A proline in a loop, next in sequence to a methionine, offers a small hydrophobic knob on the gamma-glutamylcyclotransferase AIG2-like domain-containing protein from Brevibacillus. From there, the site runs across several strands to a pair of histidines. This account follows a ranked series of variants of a 66-residue minibinder at that site. All structures and binding effects are computed estimates that only experiment could confirm.

Target sequence, possibly one domain of the protein: MTRILPVFVYGSLLPGFGNHNRYVKPYPHTLQPAIVRGHLYHFSAGYPGLLRGESGTVKGALLTFSKDVYEEALAGLDELEDYFGPGDPRNEYERVEESVMKMPGGEEIRAFLYRYVKEDWARREGIYIPSGDWAGFIKDRQRDSRQGE

Starting binder: REEREAIGELLESIENDQELLERVQAIFEHPEEYGYDADDAEDYEELWALFERALAMVQARRAAQQ

Here is the predicted structure of the unmutated complex.
């Protein structure tokens, strides 16, 4: 049995994105703003990747699933991220345990997150997001807000 | 949403930096008790805005004290 830990999310699993509605909302949970140290990239396929980086800060949310649904909810997230288990060469993302800071107080807690495996590729092909805010980055790219005039 | 209006006034009234941040943390831990749906995109953004507002207030107060 996998340890029961909250899950830190920083991309399409955030509120306002389709994967949140499909993989998170169906399961009883709580959601709290949080940050993690790392370097955040956006890929042209439309999703982000989190790399190691002591100098970076990545904005996201901690998802705490109710115990009764935890195994099923986590399995859904693994499916979404194409995570086949520890160290599987097919993994594009690796589910790891990291220290994450709850906002606003900065309390460190242990959480699972999905770290992008292909770091050299990500640095070459991805767009680095200095703000660590993928949701904000996507909103800026969708500059269609002018049309709400 | 009346709860949110009261929250804004409450945050502005808190002079102690630690108390301000603790109040925002309580909202983050139990947003539904304060009228927020953390799964709603606008409400999630507002929760971050509350934190950013509180942090800015703390930073301004500390700068004024030097």
């Amino acid at each position: 049995m996998t340890r029961i830990l909250p899950v830190f999310v920083y991309g399409s699993l955030l509120p306002g994105f389709g994967n949140h509605n499909r993989y998170v909302k169906p399961y009883p949970h709580t959601l709290q703003p949080a940050i993690v140290r790392g370097h955040l990239y956006h890929f042209s396929a439309g999703y982000p990747g989190l790399l190691r980086g002591e100098s970076g800060t990545v904005k996201g949310a901690l998802l705490t699933f109710s115990k009764d649904v935890y195994e099923e909810a986590l399995a859904g997230l693994d499916e979404l991220e194409d995570y086949f288990g520890p160290g599987d060469p097919r993994n594009e993302y690796e589910r790891v345990e990291e220290s994450v800071m709850k906002m606003p107080g900065g309390e460190e807690i242990r959480a699972f997150l999905y770290r992008y495996v292909k770091e050299d590729w990500a640095r070459r092909e991805g767009i680095y997001i200095p703000s660590g805010d993928w949701a904000g980055f996507i909103k800026d790219r969708q500059r269609d807000s002018r049309q709400g005039e | 949403r009346e709860e949110r209006e009261a929250i804004g006034e409450l945050l502005e009234s808190i002079e102690n930096d630690q108390e301000l941040l603790e109040r925002v943390q309580a909202i983050f831990e139990h947003p539904e008790e304060y009228g927020y749906d953390a799964d709603d995109a606008e409400d999630y953004e507002e929760l971050w805005a509350l934190f950013e507002r509180a942090l800015a207030m703390v930073q301004a107060r500390r700068a004024a004290q030097q």

The binder's second helix lies against that proline, target Pro104. Its third helix covers the strands, and the loop between the two reaches target His20 and His29. Each replacement is made in the working design, the best-ranked sequence so far.

The first round tests D39H in the binder's loop, where Asp39 hydrogen-bonds to both target histidines and rests against His20. If histidine is introduced, the predicted verdict is impaired binding, so Asp39 stays. The variant has no reliably modelled pose, which leaves the cause uncertain, though a ring may be a poor substitute for a compact carboxylate.

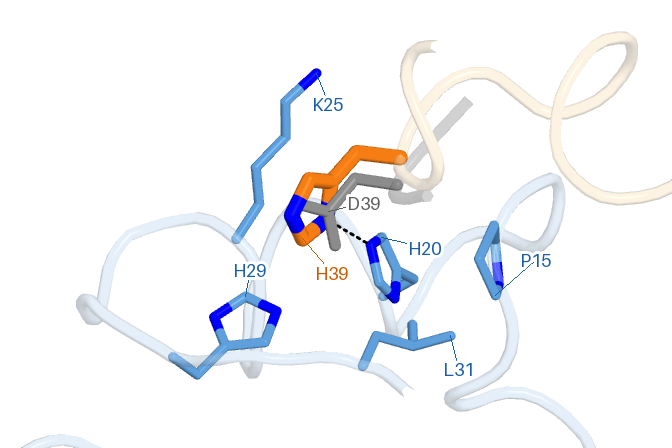
D39H beside target His20, Lys25 and His29, with the old side chain in gray, the new in orange and target residues in blue. The close-ups each come from a single predicted structure, whose polar contacts are dashed; some don't hold up in repeat predictions, and the text doesn't count them.

Round two makes Y44W in the third helix. Tyr44 contacts target Leu14, Pro15, Leu31 and Ala61 and hydrogen-bonds to the Gly60 backbone. Modelled engagement of the target is essentially unchanged, and tyrosine is retained. Tryptophan trades target Leu14 and the backbone bond for Gln32 and Pro33, while binder Trp48 loses target Met103. The gains and losses plausibly cancel.

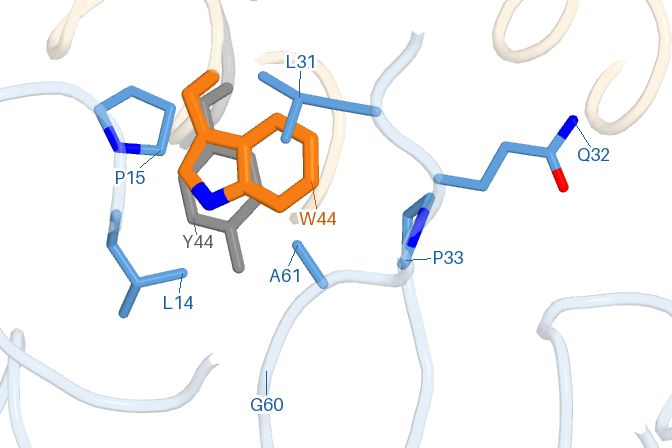
Y44W among target Leu14, Pro15, Leu31, Pro33 and Gly60.

Round three brings F28M to the second helix, where Phe28 lies against target Gln32, Pro33, Met103 and Pro104. The model says this strengthens the interface, and Met28 enters the working design. Methionine touches only Pro33. Binder Trp48 exchanges target Met103 for Ile35, and binder Gln25 and Asp39 lose packing against target Pro104 and His20, respectively. The contacts alone do not explain the gain; perhaps a flexible chain lets the helices settle more easily than a rigid ring does.

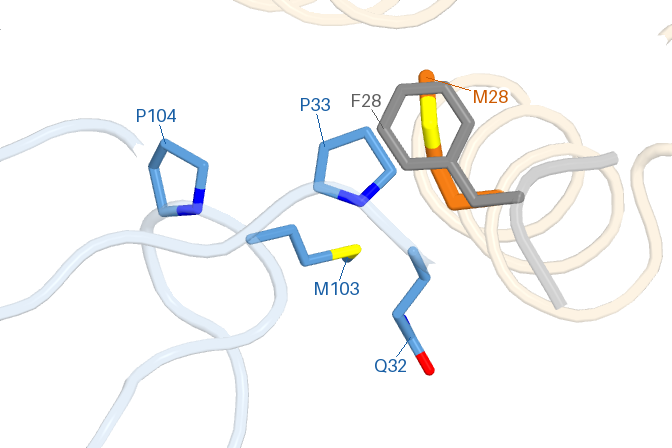
F28M facing target Gln32, Pro33, Met103 and Pro104.

Round four applies Y44W to this new background, in which Tyr44 has its earlier partners plus target Pro33. After the replacement, the binder is expected to roughly match the working design in affinity, so Tyr44 remains. The indole again reaches target Gln32 while giving up Leu14 and the Gly60 bond, suggesting that a broader ring can offset a lost polar contact.

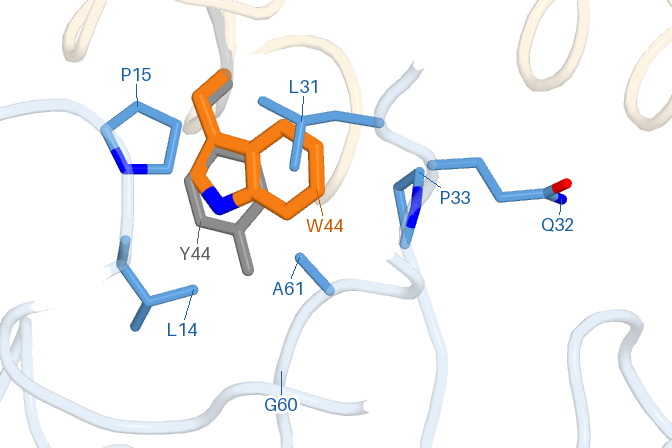
Y44W with target Pro15, Leu31, Gln32, Pro33 and Ala61.

Round five, Y44H, replaces the same tyrosine on its bed of target leucines and prolines. On the computed evidence, this is a large loss for binding, and it is set aside. No dependable pose emerges. Histidine is probably too small and polar for a patch that tyrosine and tryptophan can both cover.

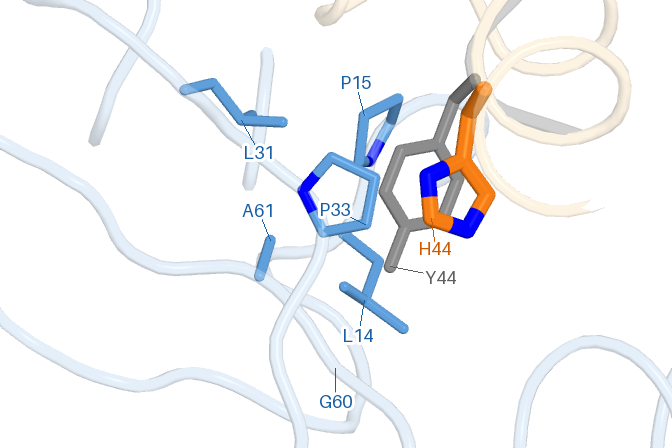
Y44H laid onto the earlier design's pose, near target Leu14, Pro15, Leu31 and Pro33.

Round six tests D39N. In the working design, Asp39 bonds to both target histidines and leans on target Lys25. With the amide introduced, the prediction is weaker binding, and aspartate is kept. Asn39 preserves both hydrogen bonds but rests on target His29 and Leu31 instead of Lys25. Binder Met28 gains target Met103, while binder Tyr44 loses target Ala61. Since the bonds survive, the missing negative charge near the lysine is a likely cause.

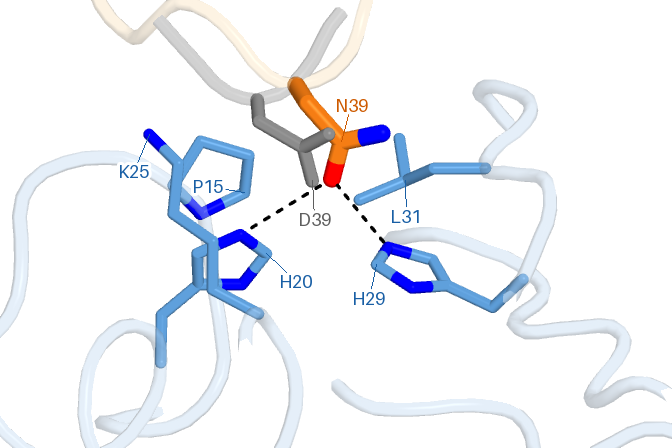
D39N beside target His20, Lys25, His29 and Leu31.

Round seven makes M28Q, where the binder's methionine touches target Pro33. Predicted engagement persists at about the same level, and Met28 stays. Glutamine makes the same contact, which suggests that a flexible, neutral chain of this size suffices even when it is polar.

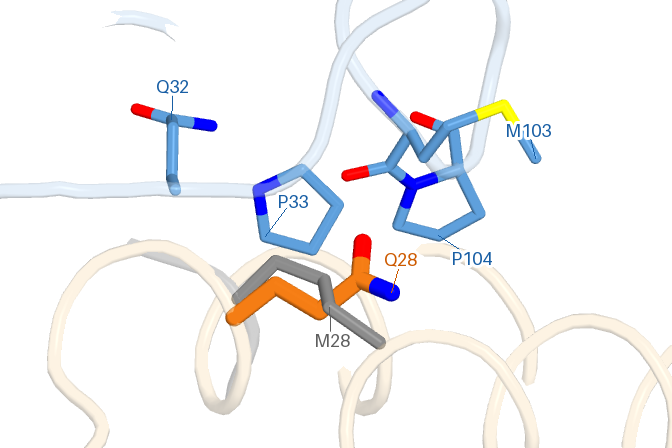
M28Q near target Gln32, Pro33, Met103 and Pro104.

Round eight, D39Y, replaces the aspartate held among target His20, His29 and Lys25. The model indicates a much weaker interface, and the working design stands. The variant cannot be placed with confidence, but a bulky, uncharged ring presumably suits this polar niche poorly.

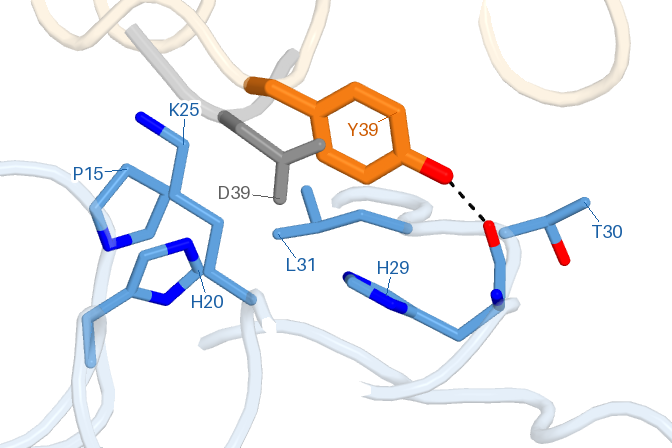
D39Y with target His20, Lys25, His29 and Thr30.

Round nine introduces Q25N, shortening a second-helix side chain that now rests on target Met103. Afterward, the binder shows approximate parity with the working design in predicted affinity, so Gln25 is retained. Asparagine still reaches Met103, and the extra length appears to matter little in this background.

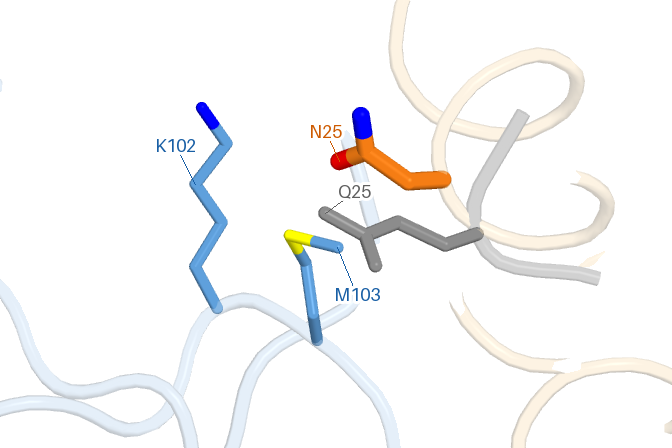
Q25N next to target Lys102 and Met103.

Round ten makes F51A in the third helix, where Phe51 presses against target Met103 and Pro104. Judged by the prediction, this is a large gain for binding, and Ala51 joins Met28 in the working design. Alanine still touches both residues. New hydrogen bonds appear elsewhere, from binder Gln25 to target Gln32 and the Gly105 backbone, and from binder Glu29 to target Gln32. The ring may have acted as a spacer, whose removal lets the neighboring helix bring its polar groups within reach.

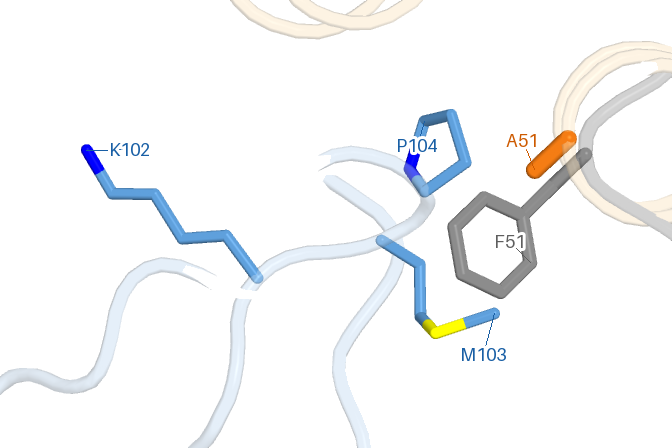
F51A against target Lys102, Met103 and Pro104.

Round eleven tests D39F, with Asp39 still contacting the target's two histidines and Lys25. If phenylalanine takes its place, the computed verdict is impairment, so the replacement is dropped. The ring lies against target His29 and Leu31 but forms neither hydrogen bond. Nonpolar contact evidently fails to repay the lost polar interactions.

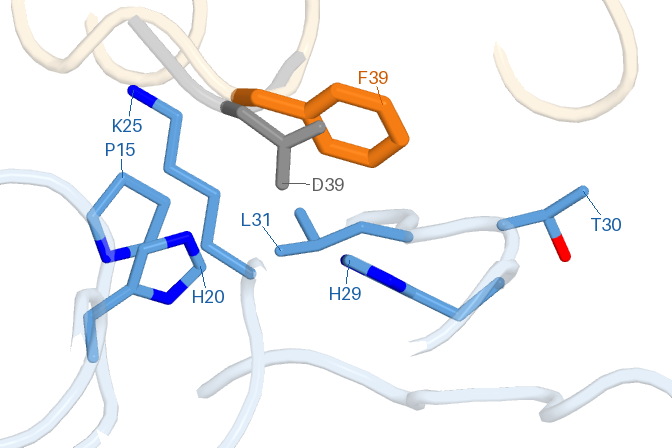
D39F among target His20, Lys25, His29 and Leu31.

Round twelve, M28E, puts a carboxylate where the binder's methionine meets target Pro33. Modelled engagement wanes, and Met28 is kept. Glutamate still touches Pro33, as binder Tyr44 now does too, but the hydrogen bonds that arrived with Ala51 disappear. Because the similarly shaped glutamine is tolerated, albeit in an earlier background, charge beside this largely nonpolar surface is the probable fault.

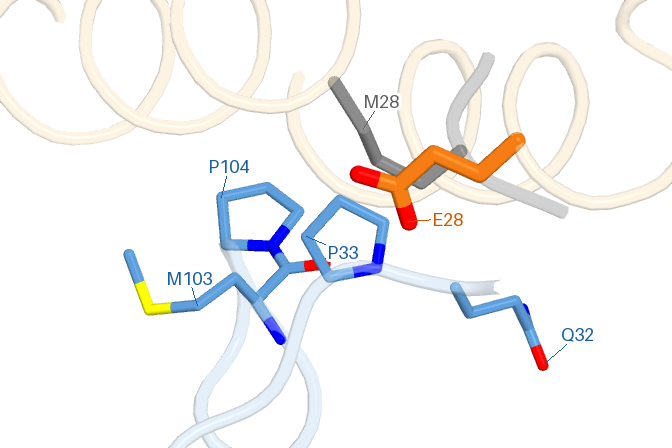
M28E facing target Gln32, Pro33, Met103 and Pro104.

Round thirteen makes D40F at a binder loop residue that only grazes target Pro15. According to the model, the interface weakens, and Asp40 stays. Phenylalanine finds no lasting partner. Binder Asp39 loses its bond to target His20, which binder Glu42 takes up, and binder Ala38 leaves target Leu31. Binder Met28 gains target Pro104, but binder Glu29 loses target Gln32 and approaches the target's like-charged Glu107. The harm seems indirect, perhaps arising from a shift of the loop.

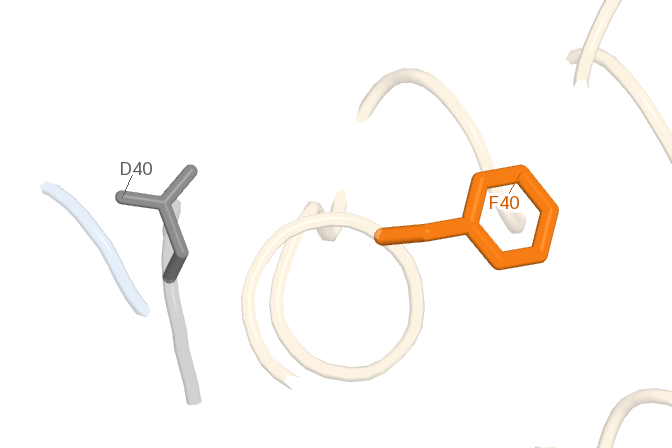
D40F with the old binder laid onto the new pose and no target residue close enough to draw.

Round fourteen tests E52W in the third helix, where Glu52 forms a salt bridge with target Lys59. After the replacement, expected affinity is about level with that of the working design, which keeps Glu52. Tryptophan makes no stable contact, binder Trp48 loses a backbone bond to target Gly60, and binder Leu55 leaves target Met103. Binder Glu45, however, now pairs with Lys59 and may compensate.

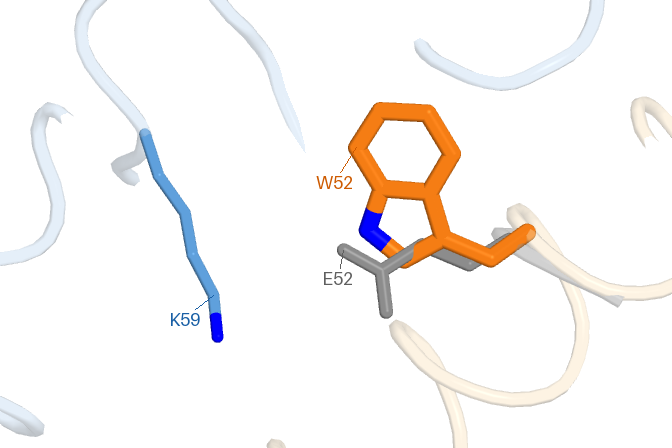
E52W near target Lys59.

Round fifteen, A41S, adds a hydroxyl early in the third helix, where alanine just brushes target Pro15 and Gly16. As modelled, this is a non-event for binding, and Ala41 remains. Serine makes the same glancing contact, apparently too peripheral to matter.

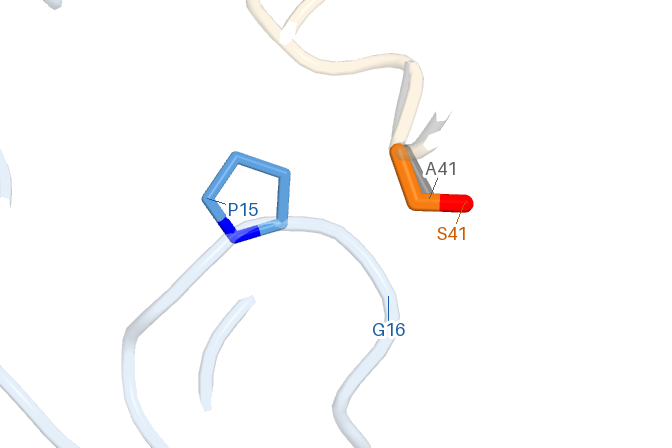
A41S beside target Pro15 and Gly16.

Round sixteen makes D39E, lengthening the side chain that meets target His20, His29 and Lys25. With glutamate introduced, binding is predicted to suffer, and Asp39 is retained. Both histidine bonds survive, but packing moves from Lys25 to His29. Binder Gln25 and Trp48 lose their bonds to the target backbone, and binder Leu55 loses target Met103. The added length probably displaces the binder, so charge alone is not enough.

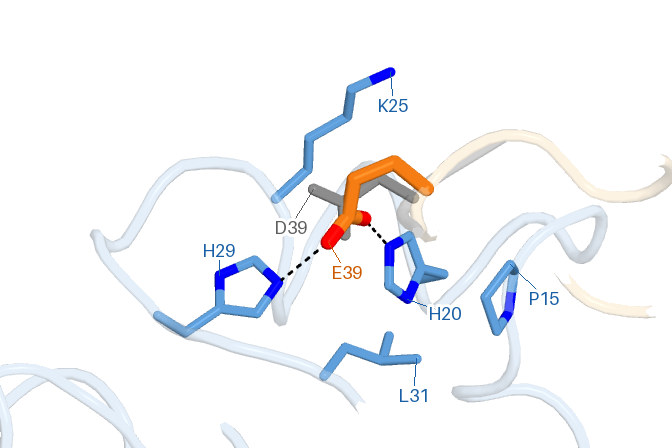
D39E with target His20, Lys25 and His29.

Round seventeen tests V24M in the second helix, where valine sits against target Pro104. Computed engagement falls sharply, and Val24 stays. Methionine keeps that contact and binder Tyr44 gains target Pro33, but the hydrogen bonds from binder Gln25 and Glu29 to the target are lost. The longer chain may prop the helix away, much as Phe51 seems to.

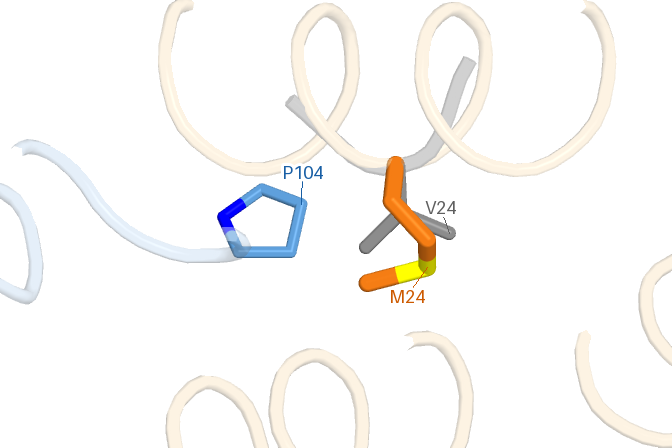
V24M against target Pro104.

The best design overall is F28M+F51A, which ranks far above the start in predicted binding and has a confidently modelled interface.

Its sequence: REEREAIGELLESIENDQELLERVQAIMEHPEEYGYDADDAEDYEELWALAERALAMVQARRAAQQ

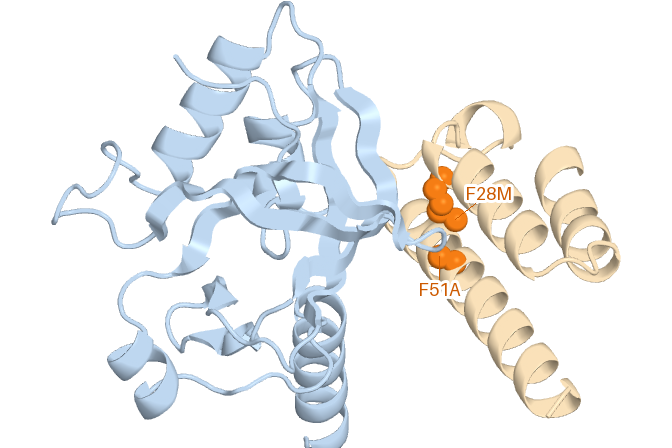
The whole final complex, with the target in pale blue, the binder in pale orange and the side chains changed by F28M+F51A as orange spheres.

For this target, the predictions favor modest side chains around its Met103 and Pro104: valine at binder position 24 and alanine at 51, flanked by binder Leu21 and Leu55. At position 28, over target Pro33, they favor a flexible, neutral chain such as methionine or glutamine. In the best design, binder Gln25 and Glu29 hydrogen-bond to target Gln32, and extra bulk or a negative charge nearby appears to disrupt this arrangement.

Across the strands, the predictions favor a large aromatic residue at binder position 44, either tyrosine or tryptophan but not histidine. Binder Trp48 packs broadly alongside it, although no replacement tests its role. Binder Glu29, Glu45 and Glu52 pair with target Lys102, Lys139 and Lys59, respectively, and the last of these bridges appears dispensable.

At the target's histidines, the preference is narrow. Aspartate at binder position 39 outranks every alternative tried, apparently by being both short and charged. Rings, a neutral amide and a longer acid are best avoided there, as is phenylalanine in place of the neighboring Asp40.